Designing a minibinder against an Acinetobacter PadR domain

How can a small helical protein cover a surface that is partly oily, partly charged and partly exposed backbone? That is the problem posed by this site on the transcription regulator PadR N-terminal domain-containing protein from Acinetobacter. Its helices and loops mix aromatic and aliphatic side chains with acids, bases and polar groups that are costly to bury without a partner.

Target sequence: MQSRKTQRQRGFGHGGLRLVVLHFLSQQPRHGYELIKVIGELTKDLYRPSPGVLYPLLAELEQKQLIKQCPAEGDGRKQCYQLTAAGRQRYQEEELQIEQLLQHVLRWTKYPKLVVQAIEDFRYELHDHLSQHALDDEQAQKFVLILKQTLEQVKQL

Starting binder, 64 residues: SKEERLERLLDFLFMLLVAAQDDEKLKKEVHDLFEYVLVNGSDLTDEEIEEAEEIAEKLRKKIF

Co-folded model of the target and the binder:
Amino acid sequence: MQSRKTQRQRGFGHGGLRLVVLHFLSQQPRHGYELIKVIGELTKDLYRPSPGVLYPLLAELEQKQLIKQCPAEGDGRKQCYQLTAAGRQRYQEEELQIEQLLQHVLRWTKYPKLVVQAIEDFRYELHDHLSQHALDDEQAQKFVLILKQTLEQVKQL
Amino acid sequence: SKEERLERLLDFLFMLLVAAQDDEKLKKEVHDLFEYVLVNGSDLTDEEIEEAEEIAEKLRKKIF
Repeated sequence: MQSRKTQRQRGFGHGGLRLVVLHFLSQQPRHGYELIKVIGELTKDLYRPSPGVLYPLLAELEQKQLIKQCPAEGDGRKQCYQLTAAGRQRYQEEELQIEQLLQHVLRWTKYPKLVVQAIEDFRYELHDHLSQHALDDEQAQKFVLILKQTLEQVKQL
Repeated sequence: SKEERLERLLDFLFMLLVAAQDDEKLKKEVHDLFEYVLVNGSDLTDEEIEEAEEIAEKLRKKIF
């Protein structure tokens, strides 16, 4: 199964929102507005798909026969979607890639805002400093030691 | 690789979403760029990815 392995070396690069939609439809049938809601809940409301982006994606997945509308009941159809057999198979083939996407995208939701800001500030200011100040070998060794000591202190929190 | 580049960009943009979460205007700008990259993925050209990276860096400067 060469294609399954090759397809997922790419991480997010192949329409990541599609993978998230398949994930949530694998759990249960859902309306489009429910998909917006559960993706929002997953990301702590940092990301909510725009309806103008999500609904064309759903139409594409339906046209590719990976999803279908739920059976009509009573006086008509609701905008509820479910996986087809082909959609279920595609989800199973891509399950590892879906898990990697979810973990990679959500890593930052686990950190307080203050910590995220501190990490990015440190990265930026450190690179800015190093671009202006060449380190000799002794200074480079001290730099590495300082970073190792800092990490050990962080691990003790 | 193009895939690794896109993964780093999405990771950076999501970090910016967290950092900007209390500024509705900046959060919206980051949100829209994140969605653009997330939806299109590898369908983006190298030029489009480079433009997105430049916009992301400008947003970073506004947030910090």

Every structure and verdict here is a computer model's view of the interface, and none comes from the lab. Each round makes one or more swaps in the parent sequence, the best binder so far, and is judged against it.

1. The binder's M15, in helix 1, lies against the target's W108, V116 and E120. Would the M15W variant be a stronger or a weaker candidate for binding? Result: Much weaker, the prediction says. The model cannot place the variant with confidence, so its contacts are unknown. A rigid tryptophan may be too bulky for a space that flexible methionine fits.

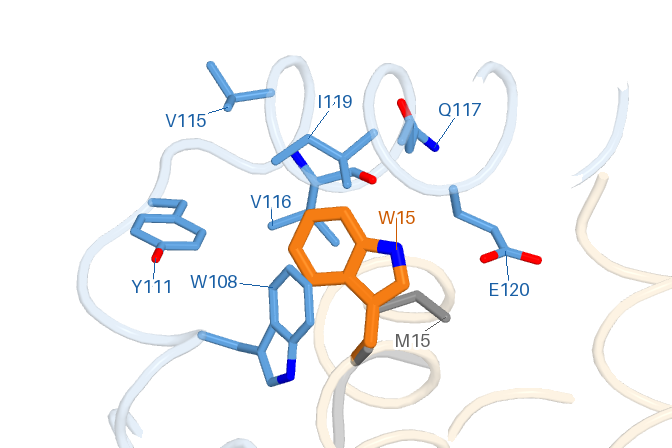
M15W laid onto the parent's pose near target W108, V116 and E120, with the old side chain gray, the new one orange and target residues blue. Each close-up shows one of several predicted models, with close polar atoms joined by dashes; only those that persist from model to model count as bonds in the text.

2. In helix 2, the binder's E35 hydrogen-bonds to target Y47 and S50, including the S50 backbone, and rests against V53. Is predicted binding worse or better with E35R? Result: Far worse. No reliable pose emerges. Glutamate accepts hydrogen bonds while the longer, positive arginine donates them, so it probably cannot serve the same partners.

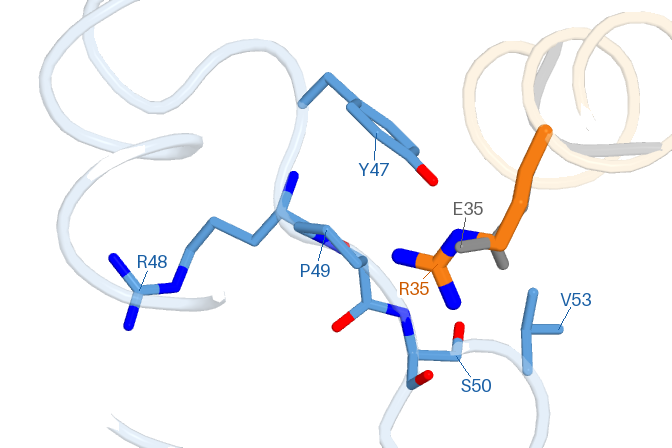
E35R laid onto the parent's pose near target Y47, S50 and V53.

3. The binder's E7, in helix 1, touches target F12. Its L38, in helix 2, meets target G16, L17 and Y47, with a backbone hydrogen bond to G16. Is E7Y+L38F worth pursuing? Result: Yes, it is predicted to bind better and becomes the parent sequence. Y7 lies against target L101 and H104. F38 keeps the leucine's contacts, reaches V20 and L101, and adds a backbone bond to L17. The rings plausibly cover more nonpolar surface, though their contributions cannot be separated.

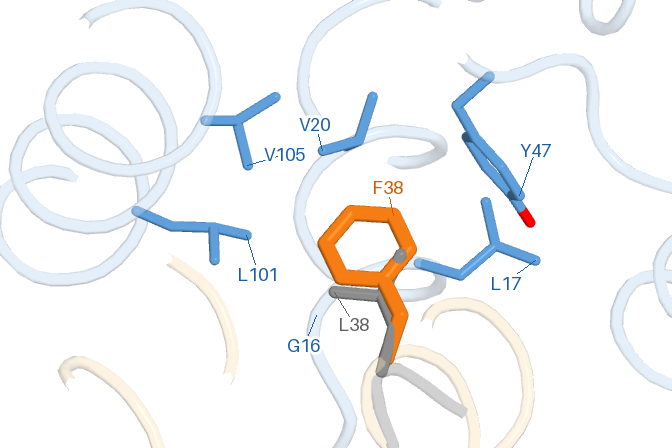
L38F among target G16, L17, V20, Y47 and L101.

4. The binder's L17, in helix 1, sits against target L46, while its N40, in helix 2, only grazes target H14 and G15. What verdict would you give L17E+N40L? Result: Very unfavourable; predicted binding drops sharply. The model finds no dependable arrangement. Putting a charge against the oily L46 is a plausible cause, but N40L could also be responsible.

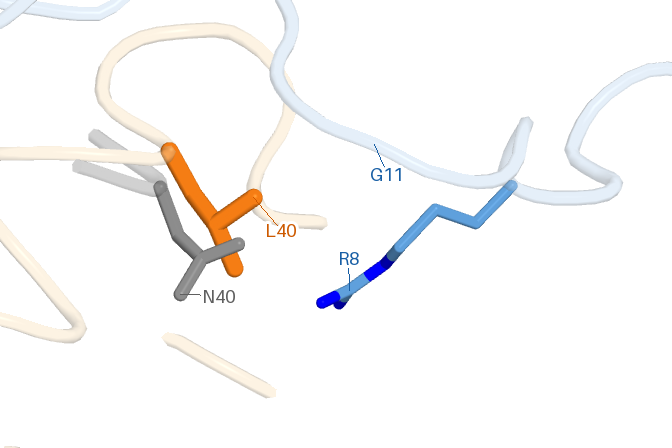
N40L near target R8 and G11.

5. The binder's Y7 covers target L101 and H104, and its E35 bonds to target Y47 and S50. Is Y7L+E35L expected to bind less well than the parent sequence? Result: Yes, far less well. How this variant would dock is uncertain. Leucine offers neither the broad ring of tyrosine nor the hydrogen-bonding oxygens of glutamate, and either loss could matter.

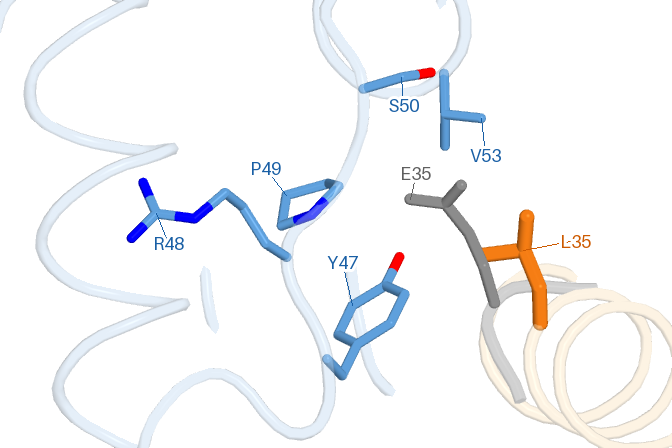
E35L near target Y47, S50 and V53.

6. The binder's F14, in helix 1, nestles among target T43, L46, V105, W108 and T109. Does F14M compromise modelled binding? Result: No, it is an improvement, and F14M joins the parent sequence. M14 keeps only L46, V105 and T109, and the binder's R60 loses its packing against target E120 and its salt bridge to D121. The contacts do not explain the gain; perhaps a flexible chain fits with less strain.

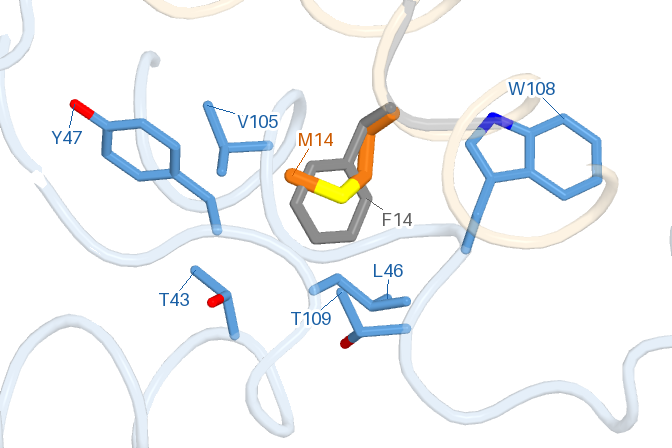
F14M among target T43, L46, V105, W108 and T109.

7. In helix 1, the binder's D11 forms a salt bridge with target R107 and a hydrogen bond with W108. Its F38 lies among target G16, L17, V20, Y47 and L101. Would D11F+F38L be a stronger or a weaker candidate? Result: Much weaker, by prediction. F11 leans on W108 without the polar bonds, and L38 no longer reaches V20 or L101. The binder's V18, V39 and R60 also lose contacts. Lost charge pairing and looser packing may both contribute.

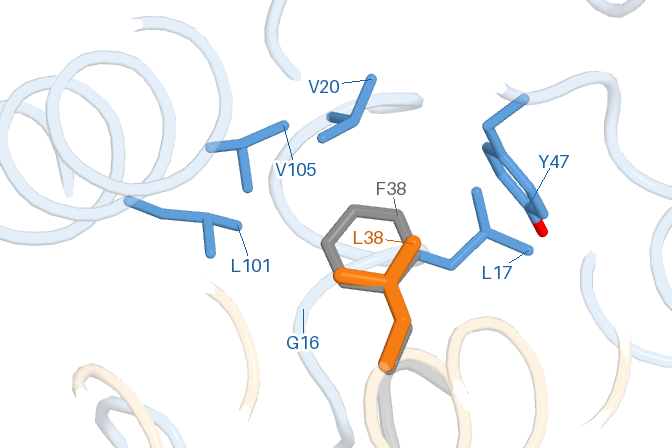
F38L among target G16, L17, V20, Y47 and L101.

8. The binder's loop residue Q21 touches target L46, and its F34, in helix 2, rests on target Y47 and V105. Is computed binding worse or better with Q21R+F34L? Result: Worse. R21 hardly reaches L46, and L34 keeps Y47 but loses V105. Elsewhere, binder V18 gains target L46 and binder M14 loses target T109. The smaller leucine may leave a gap, or arginine may be unwelcome near target K113.

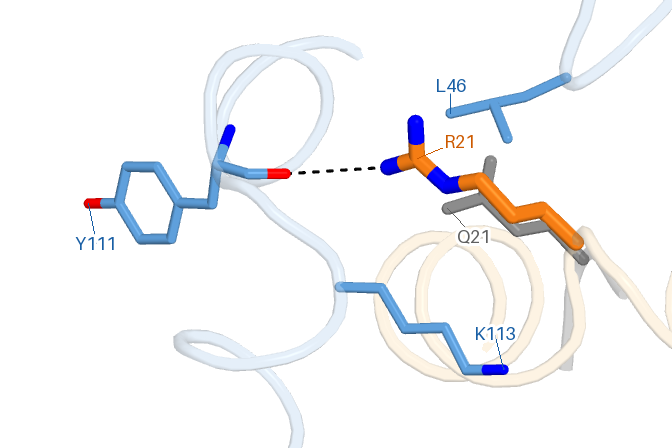
Q21R near target L46, Y111 and K113.

9. The binder's K27, in helix 2, only brushes target D45 and L46. Is K27Y worth pursuing? Result: Not for binding, which is predicted to stay about the same, so the parent sequence stands. Y27 lies against L46 and hydrogen-bonds to its backbone, while binder E3 and V18 pick up contacts. These additions bring no clear benefit, possibly because position 27 sits at the rim.

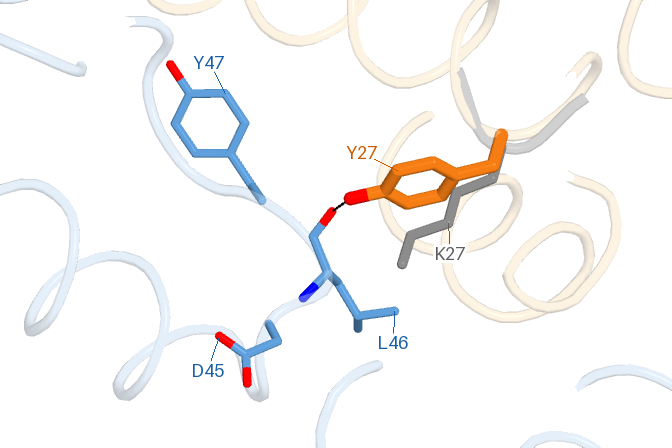
K27Y beside target D45, L46 and Y47.

10. Near the start of helix 1, the binder's E3 skims target R8 and Q100. What verdict would you give E3R? Result: Neutral; predicted binding is essentially flat, and the swap is not kept. R3 settles against target Q97, and binder M14 gains target T43. Tolerating a charge reversal suggests that this position contributes little.

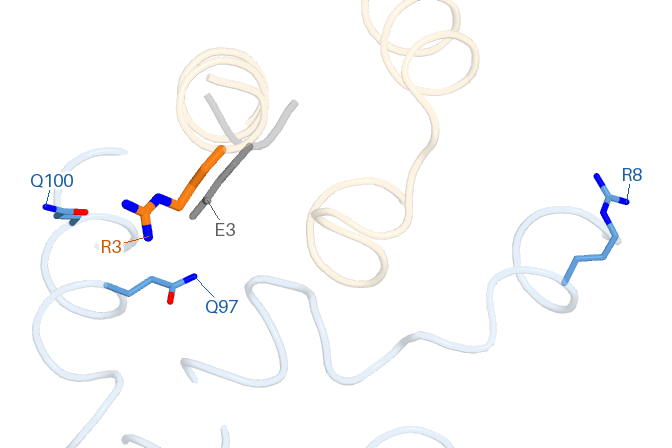
E3R near target R8, Q97 and Q100.

11. The binder's Q21 contacts target L46, and its loop residue D43 faintly touches target H14. Is Q21M+D43E expected to bind less well than the parent sequence? Result: No, about as well, and the parent sequence stays. M21 meets both L46 and K113, while E43 only skirts the target loop around F12. Binder V18 and R60 gain contacts too. Both swaps roughly preserve size, and E43 keeps the charge, which may explain the tolerance.

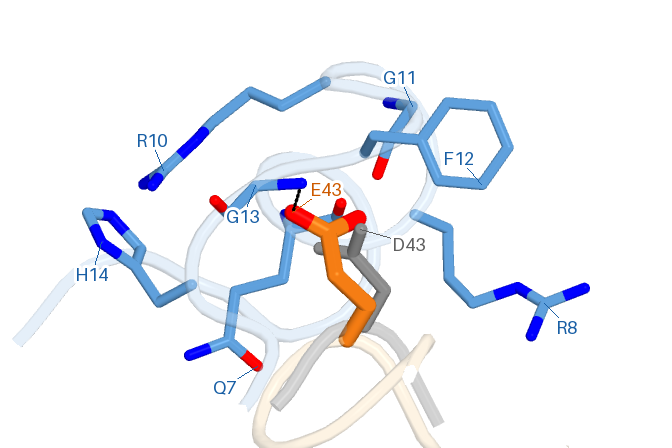
D43E near target R8, R10, G11, F12 and H14.

12. In the loop after helix 1, the binder's D22 forms a salt bridge with target K113. Does D22F compromise predicted binding? Result: Yes, it does. F22 makes only a glancing contact with target Q117, although binder V18 gains target L46. The swap seems to trade a useful charge pair for an oily ring with little to cover.

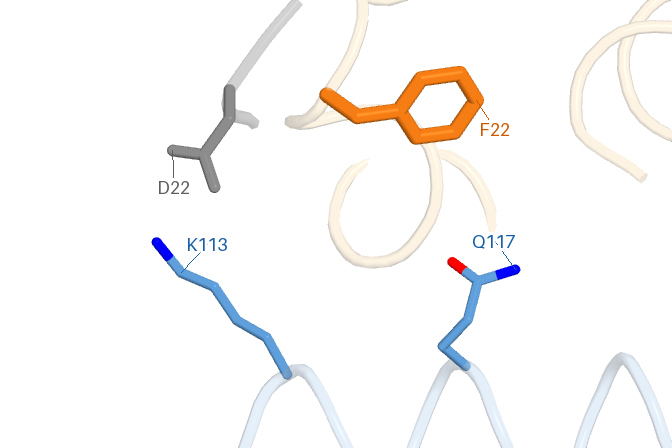
D22F near target K113 and Q117.

13. The binder's E35 bonds to target Y47 and S50, and its terminal F64 lies along target Q117, E120 and D121. Would E35D+F64M be a stronger or a weaker candidate? Result: Weaker, the model suggests. D35 keeps the bonds to the Y47 and S50 side chains but misses the S50 backbone. M64 loses D121, while binder M14 and R60 gain contacts. Aspartate may be too short, though the lost ring could also account for the decline.

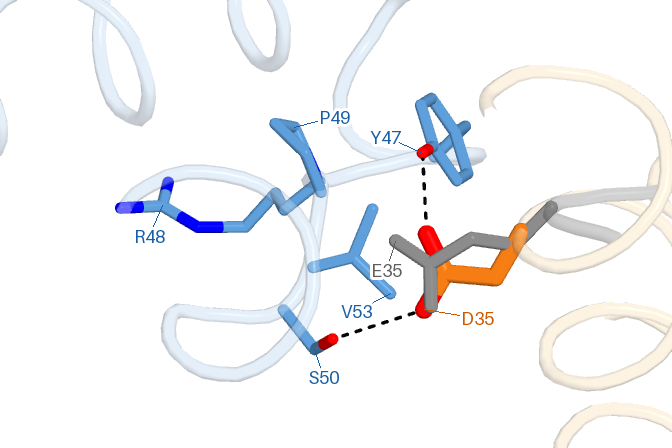
E35D beside target Y47, S50 and V53.

14. Besides its hydrogen bonds, the binder's E35 packs against target Y47 and V53. Is predicted binding worse or better with E35L alone? Result: Far worse. L35 preserves the packing but makes none of the hydrogen bonds. Binder Q21, H31 and V39 also lose contacts, while Y7 gains a bond to the backbone of target Q97. With the swap isolated, the likeliest reading is that this spot needs a well-placed hydrogen-bond acceptor.

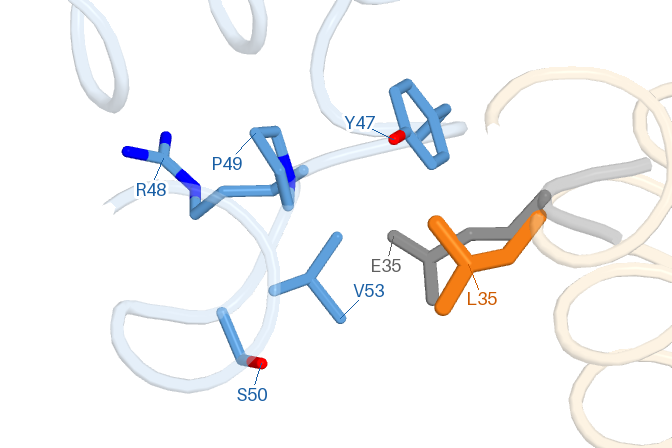
E35L beside target Y47, S50 and V53.

15. The binder's F38 reaches target V20 and L101. In helix 3, its R60 pairs with target E120 and rests on Y124, close to the like-charged R123. Is F38Y+R60Q worth pursuing? Result: No, it is predicted to bind worse. Y38 keeps most of its contacts but loses V20. Q60 exchanges the salt bridge for a hydrogen bond and leaves Y124. A hydroxyl in an oily pocket, weaker pairing with E120, or both could be the cause.

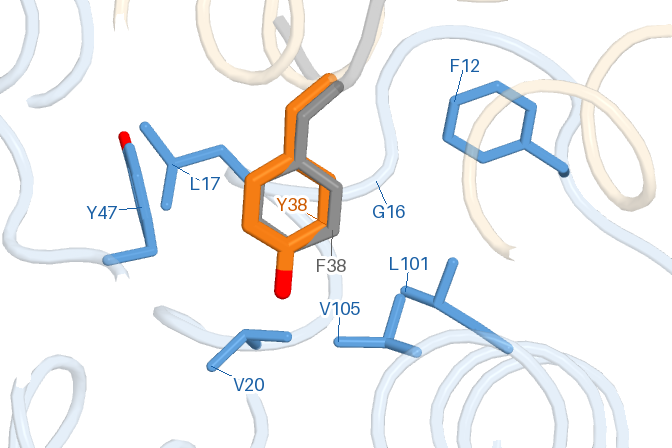
F38Y among target G16, L17, V20, Y47 and L101.

16. The binder's E3 has only a light touch on target R8 and Q100, while its F38 sits among target G16, L17, V20, Y47 and L101. What verdict would you give E3Q+F38D? Result: Strongly unfavourable; predicted binding falls a long way. Q3 makes no lasting contact. D38 bonds to the backbone of G16 and L17 but gives up V20, Y47 and L101, and binder V39 loses target L17. Since position 3 tolerated arginine, the small charged residue in the oily pocket is the likelier cause.

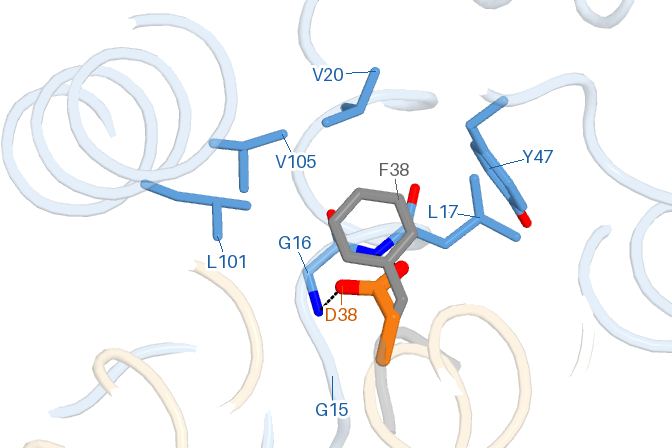
F38D among target G16, L17, V20, Y47 and L101.

The best design is the parent sequence from round 6, carrying E7Y+F14M+L38F. It is predicted to bind better than the starting design, and its interface is modelled with confidence.

Final binder: SKEERLYRLLDFLMMLLVAAQDDEKLKKEVHDLFEYVFVNGSDLTDEEIEEAEEIAEKLRKKIF

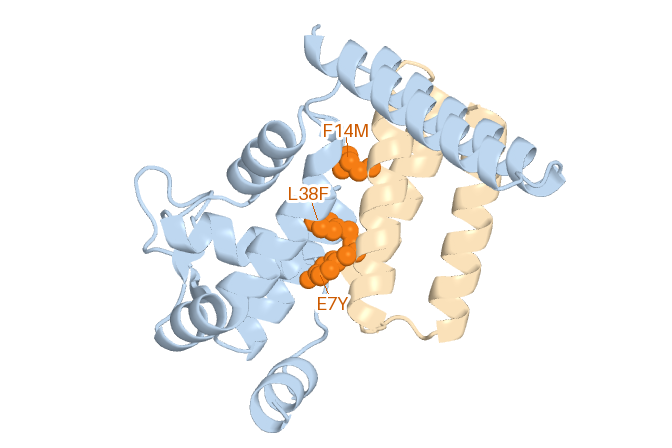
The whole final complex, with the target pale blue, the binder pale orange and side chains that differ from the start as orange spheres.

What does this target want? The predictions favour a nonpolar core with flexible methionines at binder positions 14, against target L46, V105 and T109, and 15, against target W108, V116 and E120. They also favour the pairing of binder Y7, on target L101 and H104, with binder F38, reaching target V20 and L101. Binder L17 and F34 complete this core, though they were changed only alongside other swaps.

Around the core, the predictions favour matched polar groups: a glutamate at binder position 35 for target Y47 and S50, and an aspartate at 22 for target K113. The salt bridges from binder D11 to target R107 and from binder R60 to target E120 look worth keeping, on less direct evidence. Binder positions 3 and 27, and probably 21 and 43, allow some freedom. The predictions argue against tryptophan at 15, arginine or leucine at 35, an oily ring at 22 and, more tentatively, a smaller or more polar side chain at 38.